Client: Thioredoxin poses an awkward chemical problem: around its redox-active cysteines, a binder must grip a shallow patch of nonpolar side chains and exposed backbone, bordered by charged residues.

The target sequence is: MASDKVVHITDHDFDEQVIKGKGLILVDFWAEWCGPCRMVAPILDELATEYEGQVTIAKLNVDENRQSAARFGIRSIPTILLFKDGAQVEQIIGALPKSAIKAKVQQHL

The starting nanobody is: QLQLVESGGGLVQAGGSMRLSCAASRNIDDDYAGWHRQAPGKQRELVAKIDLGETGYADSVKGRFTISRDNTKNTVYLQMNSLKVEDTAVYYCAAFDVETYAFYWGQGTQVTVSS

How should I read the trials?

Consultant: The structures and outcomes are all computed, so they are plausible but untested by measurement. Numbering is sequential along each chain and follows no antibody scheme. Substitutions are always in the binder, and each trial is compared with the running best.

Client: In CDR3, Y104 rests against target S76 and I93. Is Y104H a favourable change for binding?

Consultant: It is predicted to be neutral, so the starting design stays. Histidine keeps the contact with target S76 and loses I93, which suggests that the latter contributes little here.

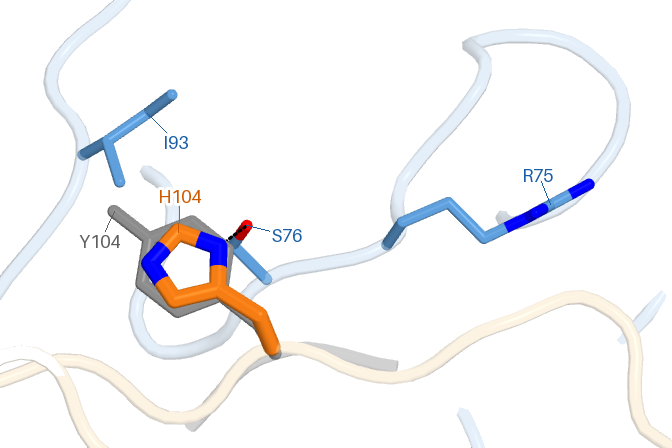
Y104H beside target R75, S76 and I93, with the old side chain gray, the new one orange and target residues blue. In every panel, a dashed line is a polar contact in that particular model; only those that persist from model to model count as bonds in the text.

Client: A102 grazes target I77, P78, I93 and G94. Would A102L help or hurt the interaction?

Consultant: It is predicted to hurt badly and is dropped. No reliable binding arrangement emerges. Alanine probably sits where there is too little room for a branched leucine.

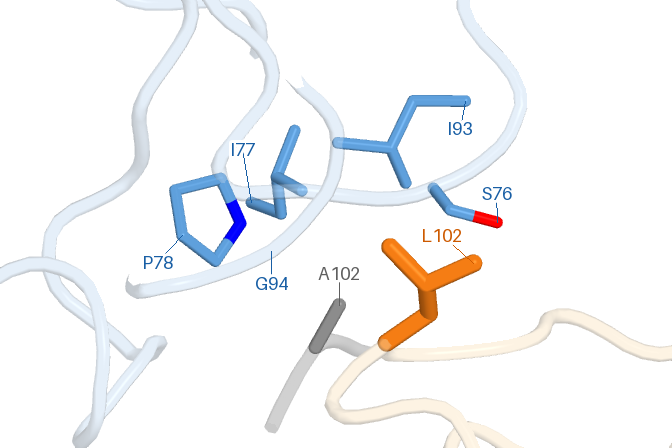
A102L among target S76, I77, P78, I93 and G94.

Client: Y101 touches target P36, M39 and A95; F103 touches target W33, C34 and P36. Their backbones hydrogen-bond to target A95 and I77, respectively, while Y104 meets target S76 and I93. How would Y101L/F103W/Y104A change engagement?

Consultant: It weakens predicted engagement and is set aside. The binder's placement becomes uncertain. Tryptophan may crowd the site while the other changes remove aromatic surface, but their effects cannot be separated.

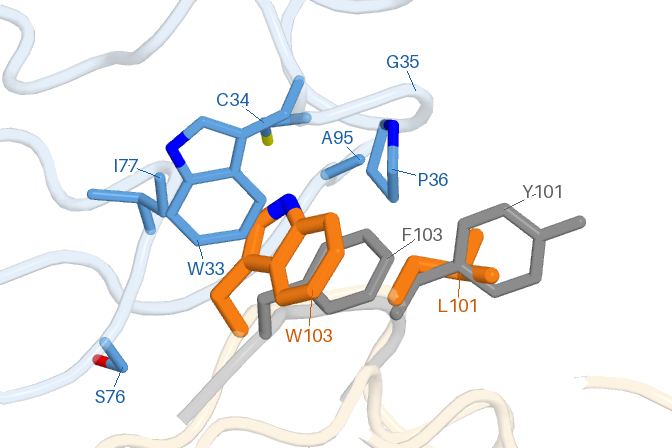
Y101L and F103W overlaid on the earlier pose, near target W33, P36, I77 and A95.

Client: Y101 has that backbone bond to target A95, plus contacts with P36 and M39. Is the binder worse after Y101P?

Consultant: No, it is expected to bind about the same, and tyrosine stays. Proline still touches and hydrogen-bonds to target A95, presumably through its carbonyl, since it has no backbone NH. Binder T100 gains contact with target I93. The backbone at 101 seems to matter more than the aromatic ring.

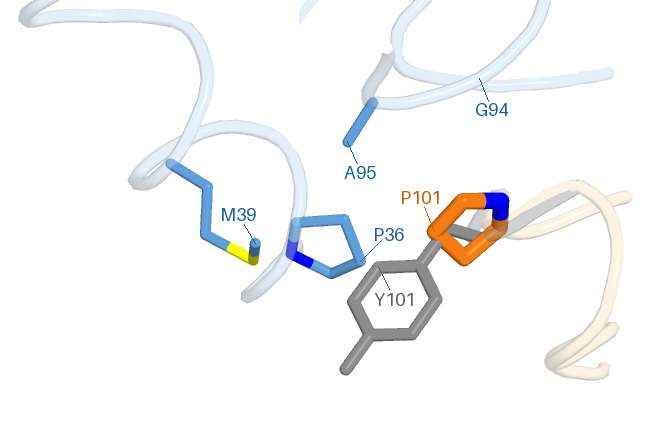
Y101P near target P36, M39, G94 and A95.

Client: F96 lies against target P36, whereas L52 and E99 make no lasting contact. Does L52K/F96Y/E99V bind more tightly than the running best?

Consultant: No, predicted binding is essentially unchanged, and the set is not kept. Y96 preserves the ring contact with target P36, while K52 and V99 stay off the target. Binder Y101 loses target P36 and M39.

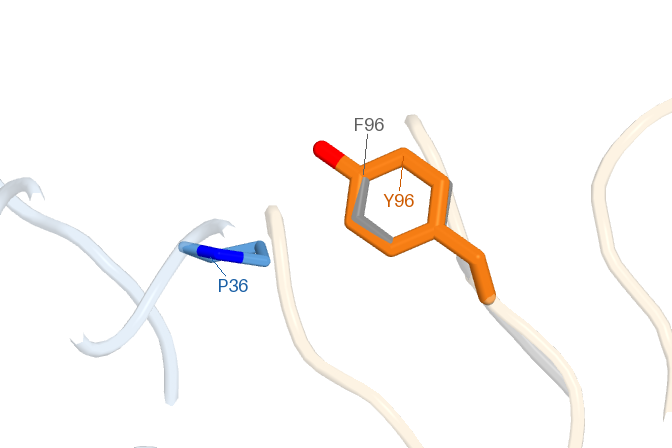
F96Y beside target P36.

Client: Y101 contacts target P36, M39 and A95, A102 skims the patch around target P78, and Y104 meets target S76 and I93. Is Y101L/A102S/Y104H favourable?

Consultant: No, the prediction is unfavourable, with no dependable pose, so it is dropped. Y104H alone is neutral, which casts suspicion on the other substitutions or their combination. Serine's hydroxyl may be poorly accommodated in largely nonpolar surroundings.

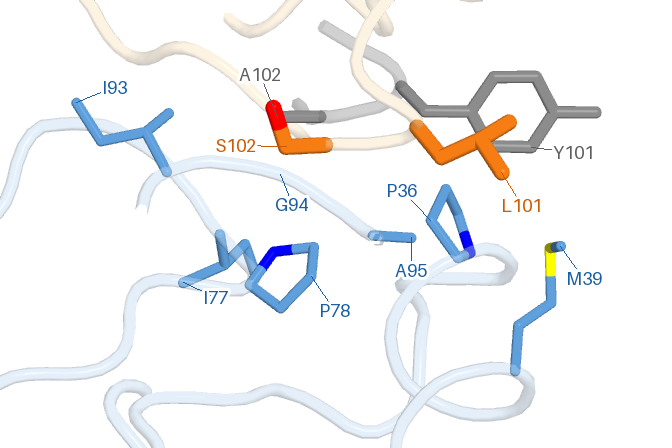
Y101L and A102S overlaid on the earlier pose, near target P36, P78, I93 and A95.

Client: F96 touches target P36, A102 lies near target I77 and P78, and Y104 covers target S76 and I93. Would F96V/A102E/Y104E help or hurt?

Consultant: It hurts greatly in the prediction and is discarded. The new contacts cannot be trusted. Burying glutamate at 102 could be costly, but two aromatic rings also disappear.

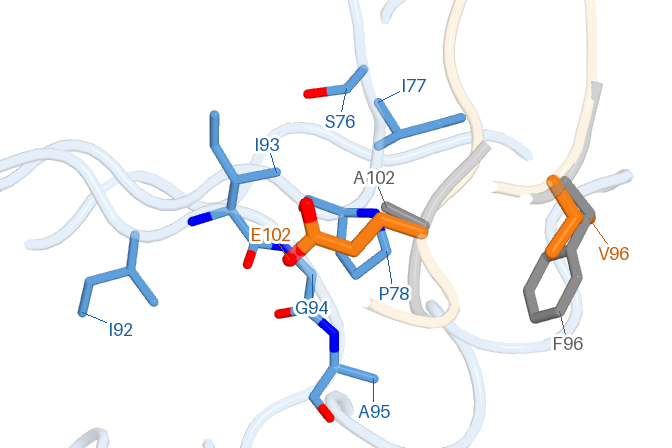
F96V and A102E overlaid on the earlier pose, near target I77, P78, I93 and G94.

Client: A33 and E99 have no steady target partner, and F96 rests on target P36. How would A33V/F96Y/E99V change engagement?

Consultant: It leaves modelled engagement about the same, so the starting design remains the running best. Again Y96 meets target P36, while binder Y101 loses target P36 and M39. Neither valine engages the target.

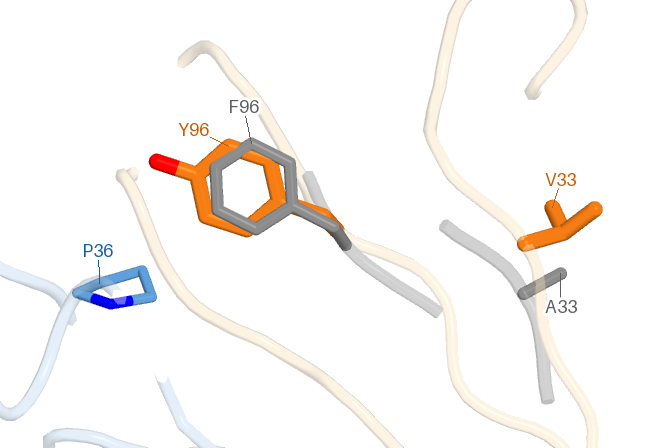
F96Y and A33V, with target P36.

Client: F96 and F103 share target P36, F103 also meets target W33, C34 and I77, and T100 brushes target I93, G94 and A95. Is the binder worse after F96R/T100Y/F103L?

Consultant: Yes, it is predicted to bind worse and is not kept. No convincing pose emerges. Losing both rings around target P36 is a plausible cause, though added charge or bulk could contribute.

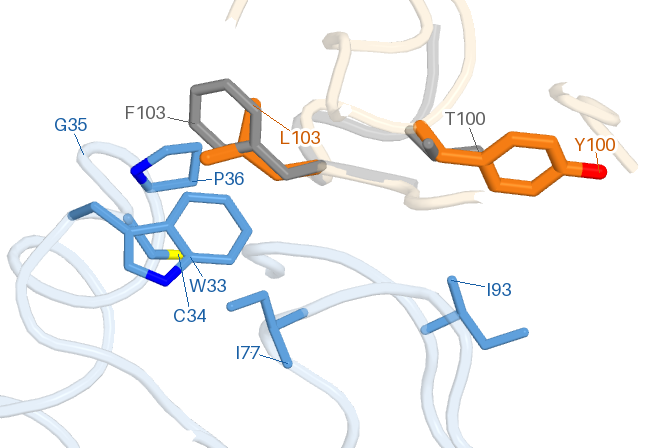
F103L and T100Y near target W33, C34, P36, I77 and I93.

Client: G56 in CDR2 and V98 in CDR3 lack steady target contacts, while F96 touches target P36. Does G56D/F96Y/V98D bind more tightly?

Consultant: Yes, it is predicted to bind more tightly and becomes the running best. Y96 keeps target P36, binder Y101 loses target P36 and M39, and neither aspartate makes lasting contact. Earlier sets containing F96Y are neutral, so the aspartates may contribute, but the contacts do not explain the gain.

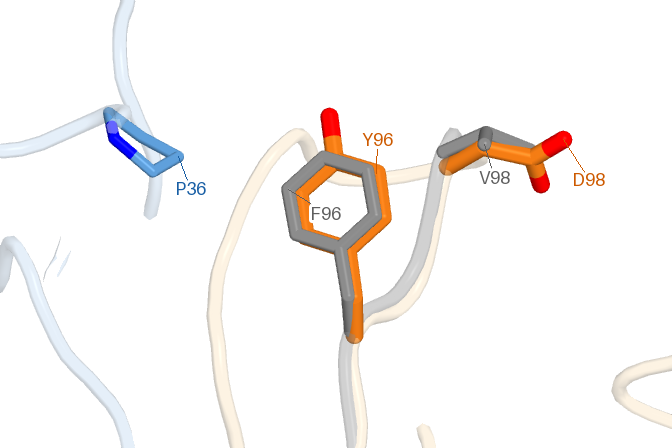
F96Y and V98D, with target P36.

Client: Now A94 grazes target W33, Y101 holds target A95, and F103 contacts target W33, C34, P36 and I77. Is A94F/Y101D/F103Q favourable?

Consultant: No, it is computed to be unfavourable and is dropped. Both backbone bonds survive, but D101 stops packing against target A95, Q103 loses target C34, and F94 finds no steady partner. Binder Q43 also loses target E64. Polar replacements may cover this nonpolar patch less well.

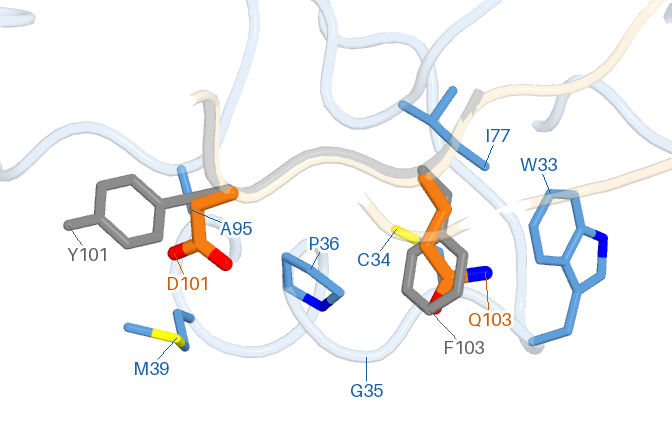
F103Q and Y101D near target W33, C34, P36, I77 and A95.

Client: Y96 rests on target P36, D98 has no steady partner, and A102 skims target S76, I77, P78, I93 and G94. Would Y96F/D98A/A102S help or hurt?

Consultant: It is expected to hurt severely, so the running best stands. F96 only grazes target P36, A98 makes no lasting contact, and S102 keeps alanine's light contacts. Binder Q38 loses its hydrogen bond to target R66. The binder may sit differently, but no single substitution can be blamed.

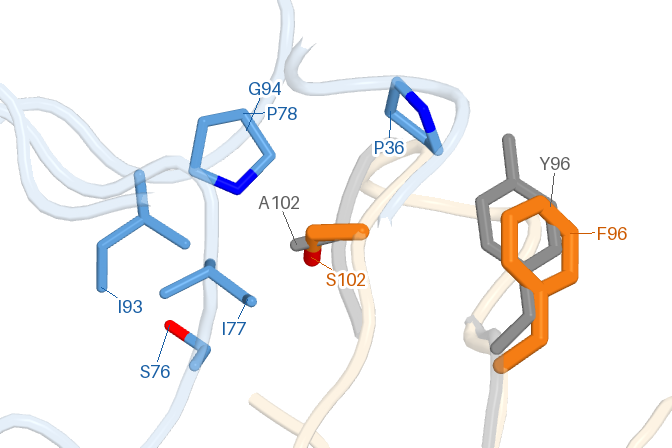
A102S and Y96F near target P36, I77, P78 and I93.

Client: In CDR1, D29, Y32 and A33 make no sustained target contact. How would D29N/Y32P/A33V change engagement?

Consultant: It greatly strengthens predicted engagement, and all three are carried forward. They remain off the interface, yet binder framework residue R44 gains a backbone hydrogen bond with target D63 and packing against R66. Proline restricts backbone motion, so a reshaped CDR1 might act indirectly, though the trial isolates no cause.

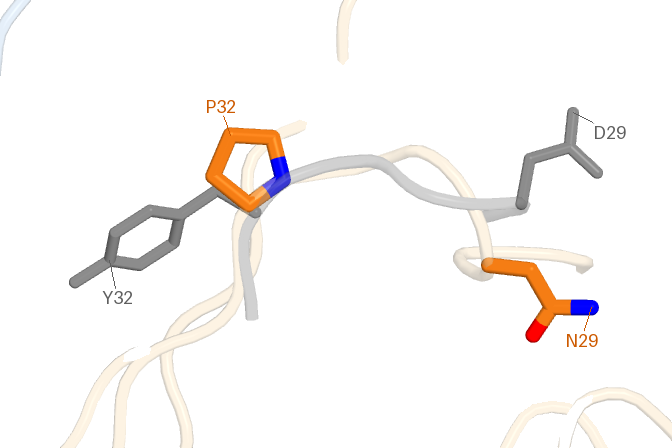
D29N and Y32P, with no target residue near enough to draw.

Client: Y101 still lies against target A95 and bonds to its backbone. Is the binder worse after Y101Q?

Consultant: No, modelled binding is about the same, and tyrosine stays. Glutamine keeps the backbone bond without the packing, and binder R44 loses its salt bridge to target D63. As with proline, the ring appears dispensable.

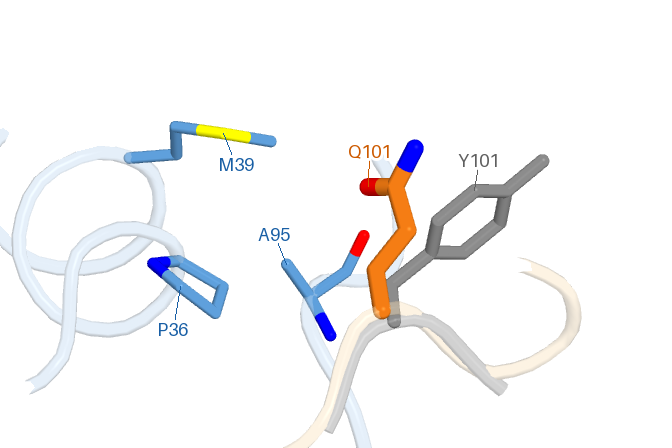
Y101Q near target P36, M39 and A95.

Client: Y96 sits against target P36. Does the Y96I variant bind more tightly?

Consultant: No, predicted binding is far weaker, and it is rejected. Isoleucine makes no steady contact, and binder Q38, Q43 and R44 lose interactions with target R66, E64 and D63, respectively. New contacts elsewhere with target W33, P36 and A95 do not compensate. A flat aromatic ring probably reaches and fits the target's proline better than a short, branched side chain.

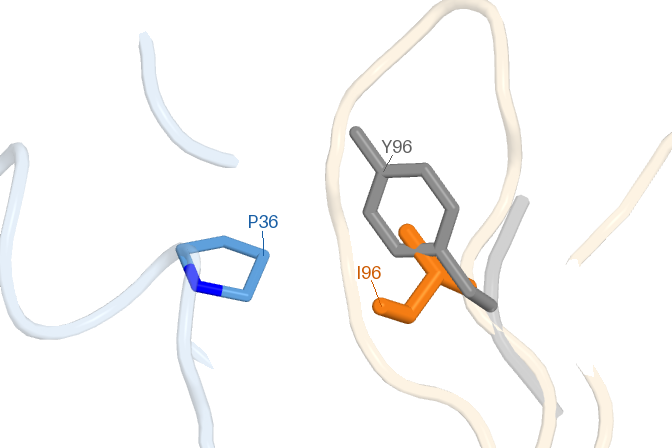
Y96I beside target P36.

Client: Y101 holds target A95, F103 meets target W33, P36 and I77, and Y104 touches target S76. Is Y101F/F103L/Y104K favourable?

Consultant: No, it is predicted to be strongly unfavourable and is dropped, with the binder's position unresolved. Positions 101 and 104 tolerate other single substitutions, so losing the ring at 103 is a reasonable suspect, although lysine could also contribute.

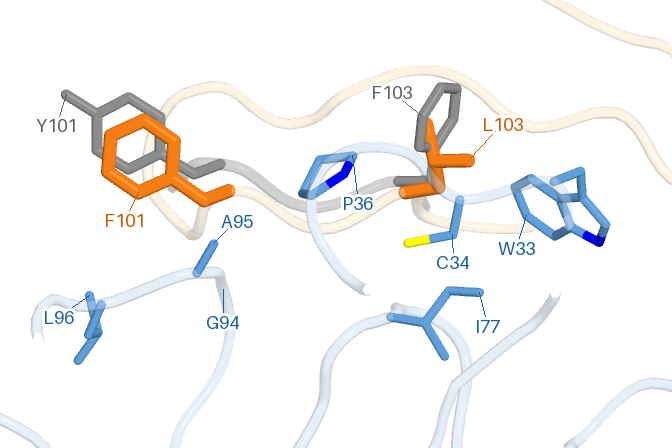
F103L and Y101F overlaid on the earlier pose, near target W33, P36, I77 and A95.

Client: D31 in CDR1 has no steady target partner. Would D31L help or hurt?

Consultant: It is predicted to help and joins the running best. Leucine makes no lasting contact either, and binder R44 loses its salt bridge with target D63, so the contacts do not explain the gain. Replacing a charge with a nonpolar group may favour a useful loop shape.

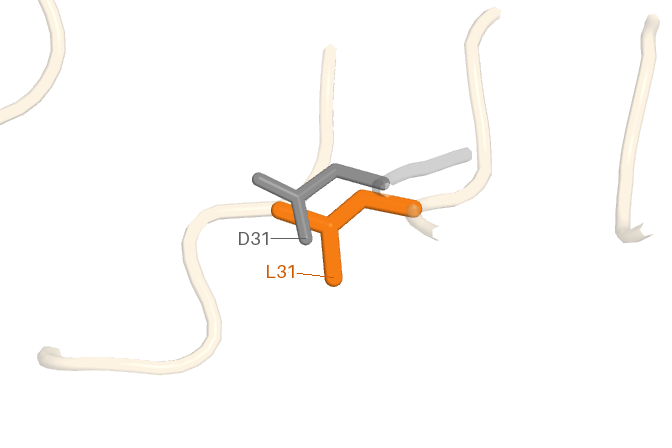
D31L, with no target residue near enough to draw.

Client: D30, L31 and D56 all lack sustained target contacts. How would D30N/L31D/D56G change engagement?

Consultant: It sharply weakens computed engagement and is discarded. The replacements stay off the target, but binder Q38 loses its hydrogen bond to target R66, and binder R44 stops packing there. Reversing D31L probably accounts for some of the loss; the others' share is unknown.

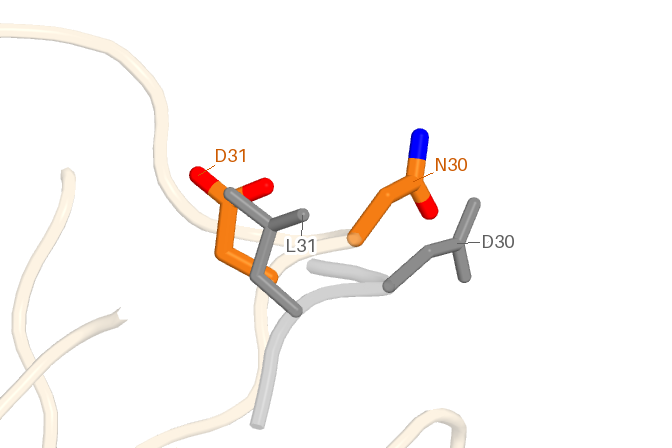
D30N and L31D, with no target residue near enough to draw.

Client: L31 and P32 have no steady target partners, while Y96 touches target P36. Is the binder worse after L31D/P32Y/Y96F?

Consultant: Yes, it is expected to bind far worse and is not kept. F96 retains target P36 and binder F103 gains target C34. However, binder R44 loses its backbone bond to target D63 and its packing against R66, and binder A94 loses target W33. This fits an indirect role for CDR1, without excluding one for tyrosine's hydroxyl at 96.

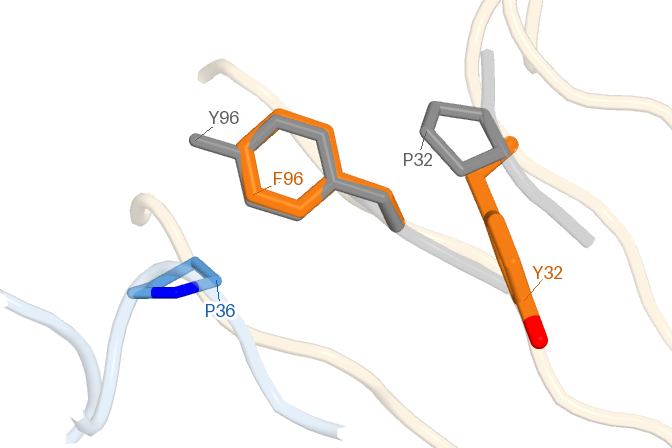
Y96F and P32Y, with target P36.

Client: Which design is best overall?

Consultant: The one carrying D29N/D31L/Y32P/A33V/G56D/F96Y/V98D. It is predicted to bind far better than the start, with a confidently modelled interface.

Its sequence is: QLQLVESGGGLVQAGGSMRLSCAASRNINDLPVGWHRQAPGKQRELVAKIDLGETDYADSVKGRFTISRDNTKNTVYLQMNSLKVEDTAVYYCAAYDDETYAFYWGQGTQVTVSS

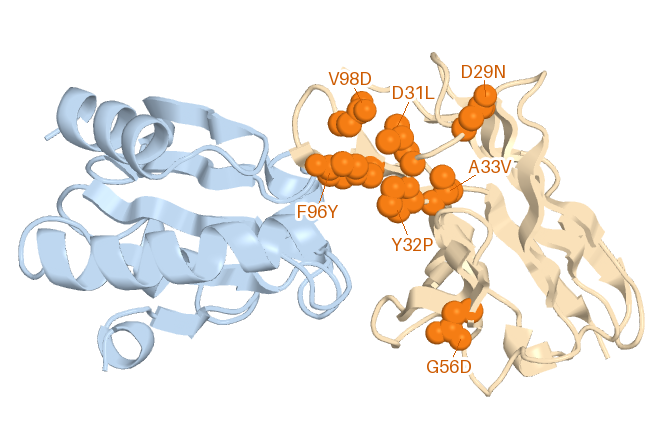
The final complex, with the target pale blue, the binder pale orange and side chains that differ from the start as orange spheres.

Client: What does this target want from a binder?

Consultant: The predictions favour backbone pairing supported by aromatic packing. Binder Y101, F103 and W105 form backbone hydrogen bonds with target A95, I77 and R75, respectively, while binder H36, Y96, F103 and W105 cover the patch formed by target W33 and P36. The binder's framework adds Q38, Q43 and R44 against the target's D63, E64 and R66 region.

They favour an aromatic ring at 96, phenylalanine at 103 and a small alanine at 102, although the evidence at 103 comes only from combined substitutions. Position 101 tolerates proline or glutamine with its backbone bond intact, and 104 tolerates histidine. Away from the interface, they favour L31 and the sets D29N/Y32P/A33V and G56D/V98D, the latter introduced together with F96Y, for reasons that remain uncertain.

They argue against leucine at 102, isoleucine at 96, and combinations that strip aromatic rings from CDR3 or put polar groups against the target's nonpolar patch.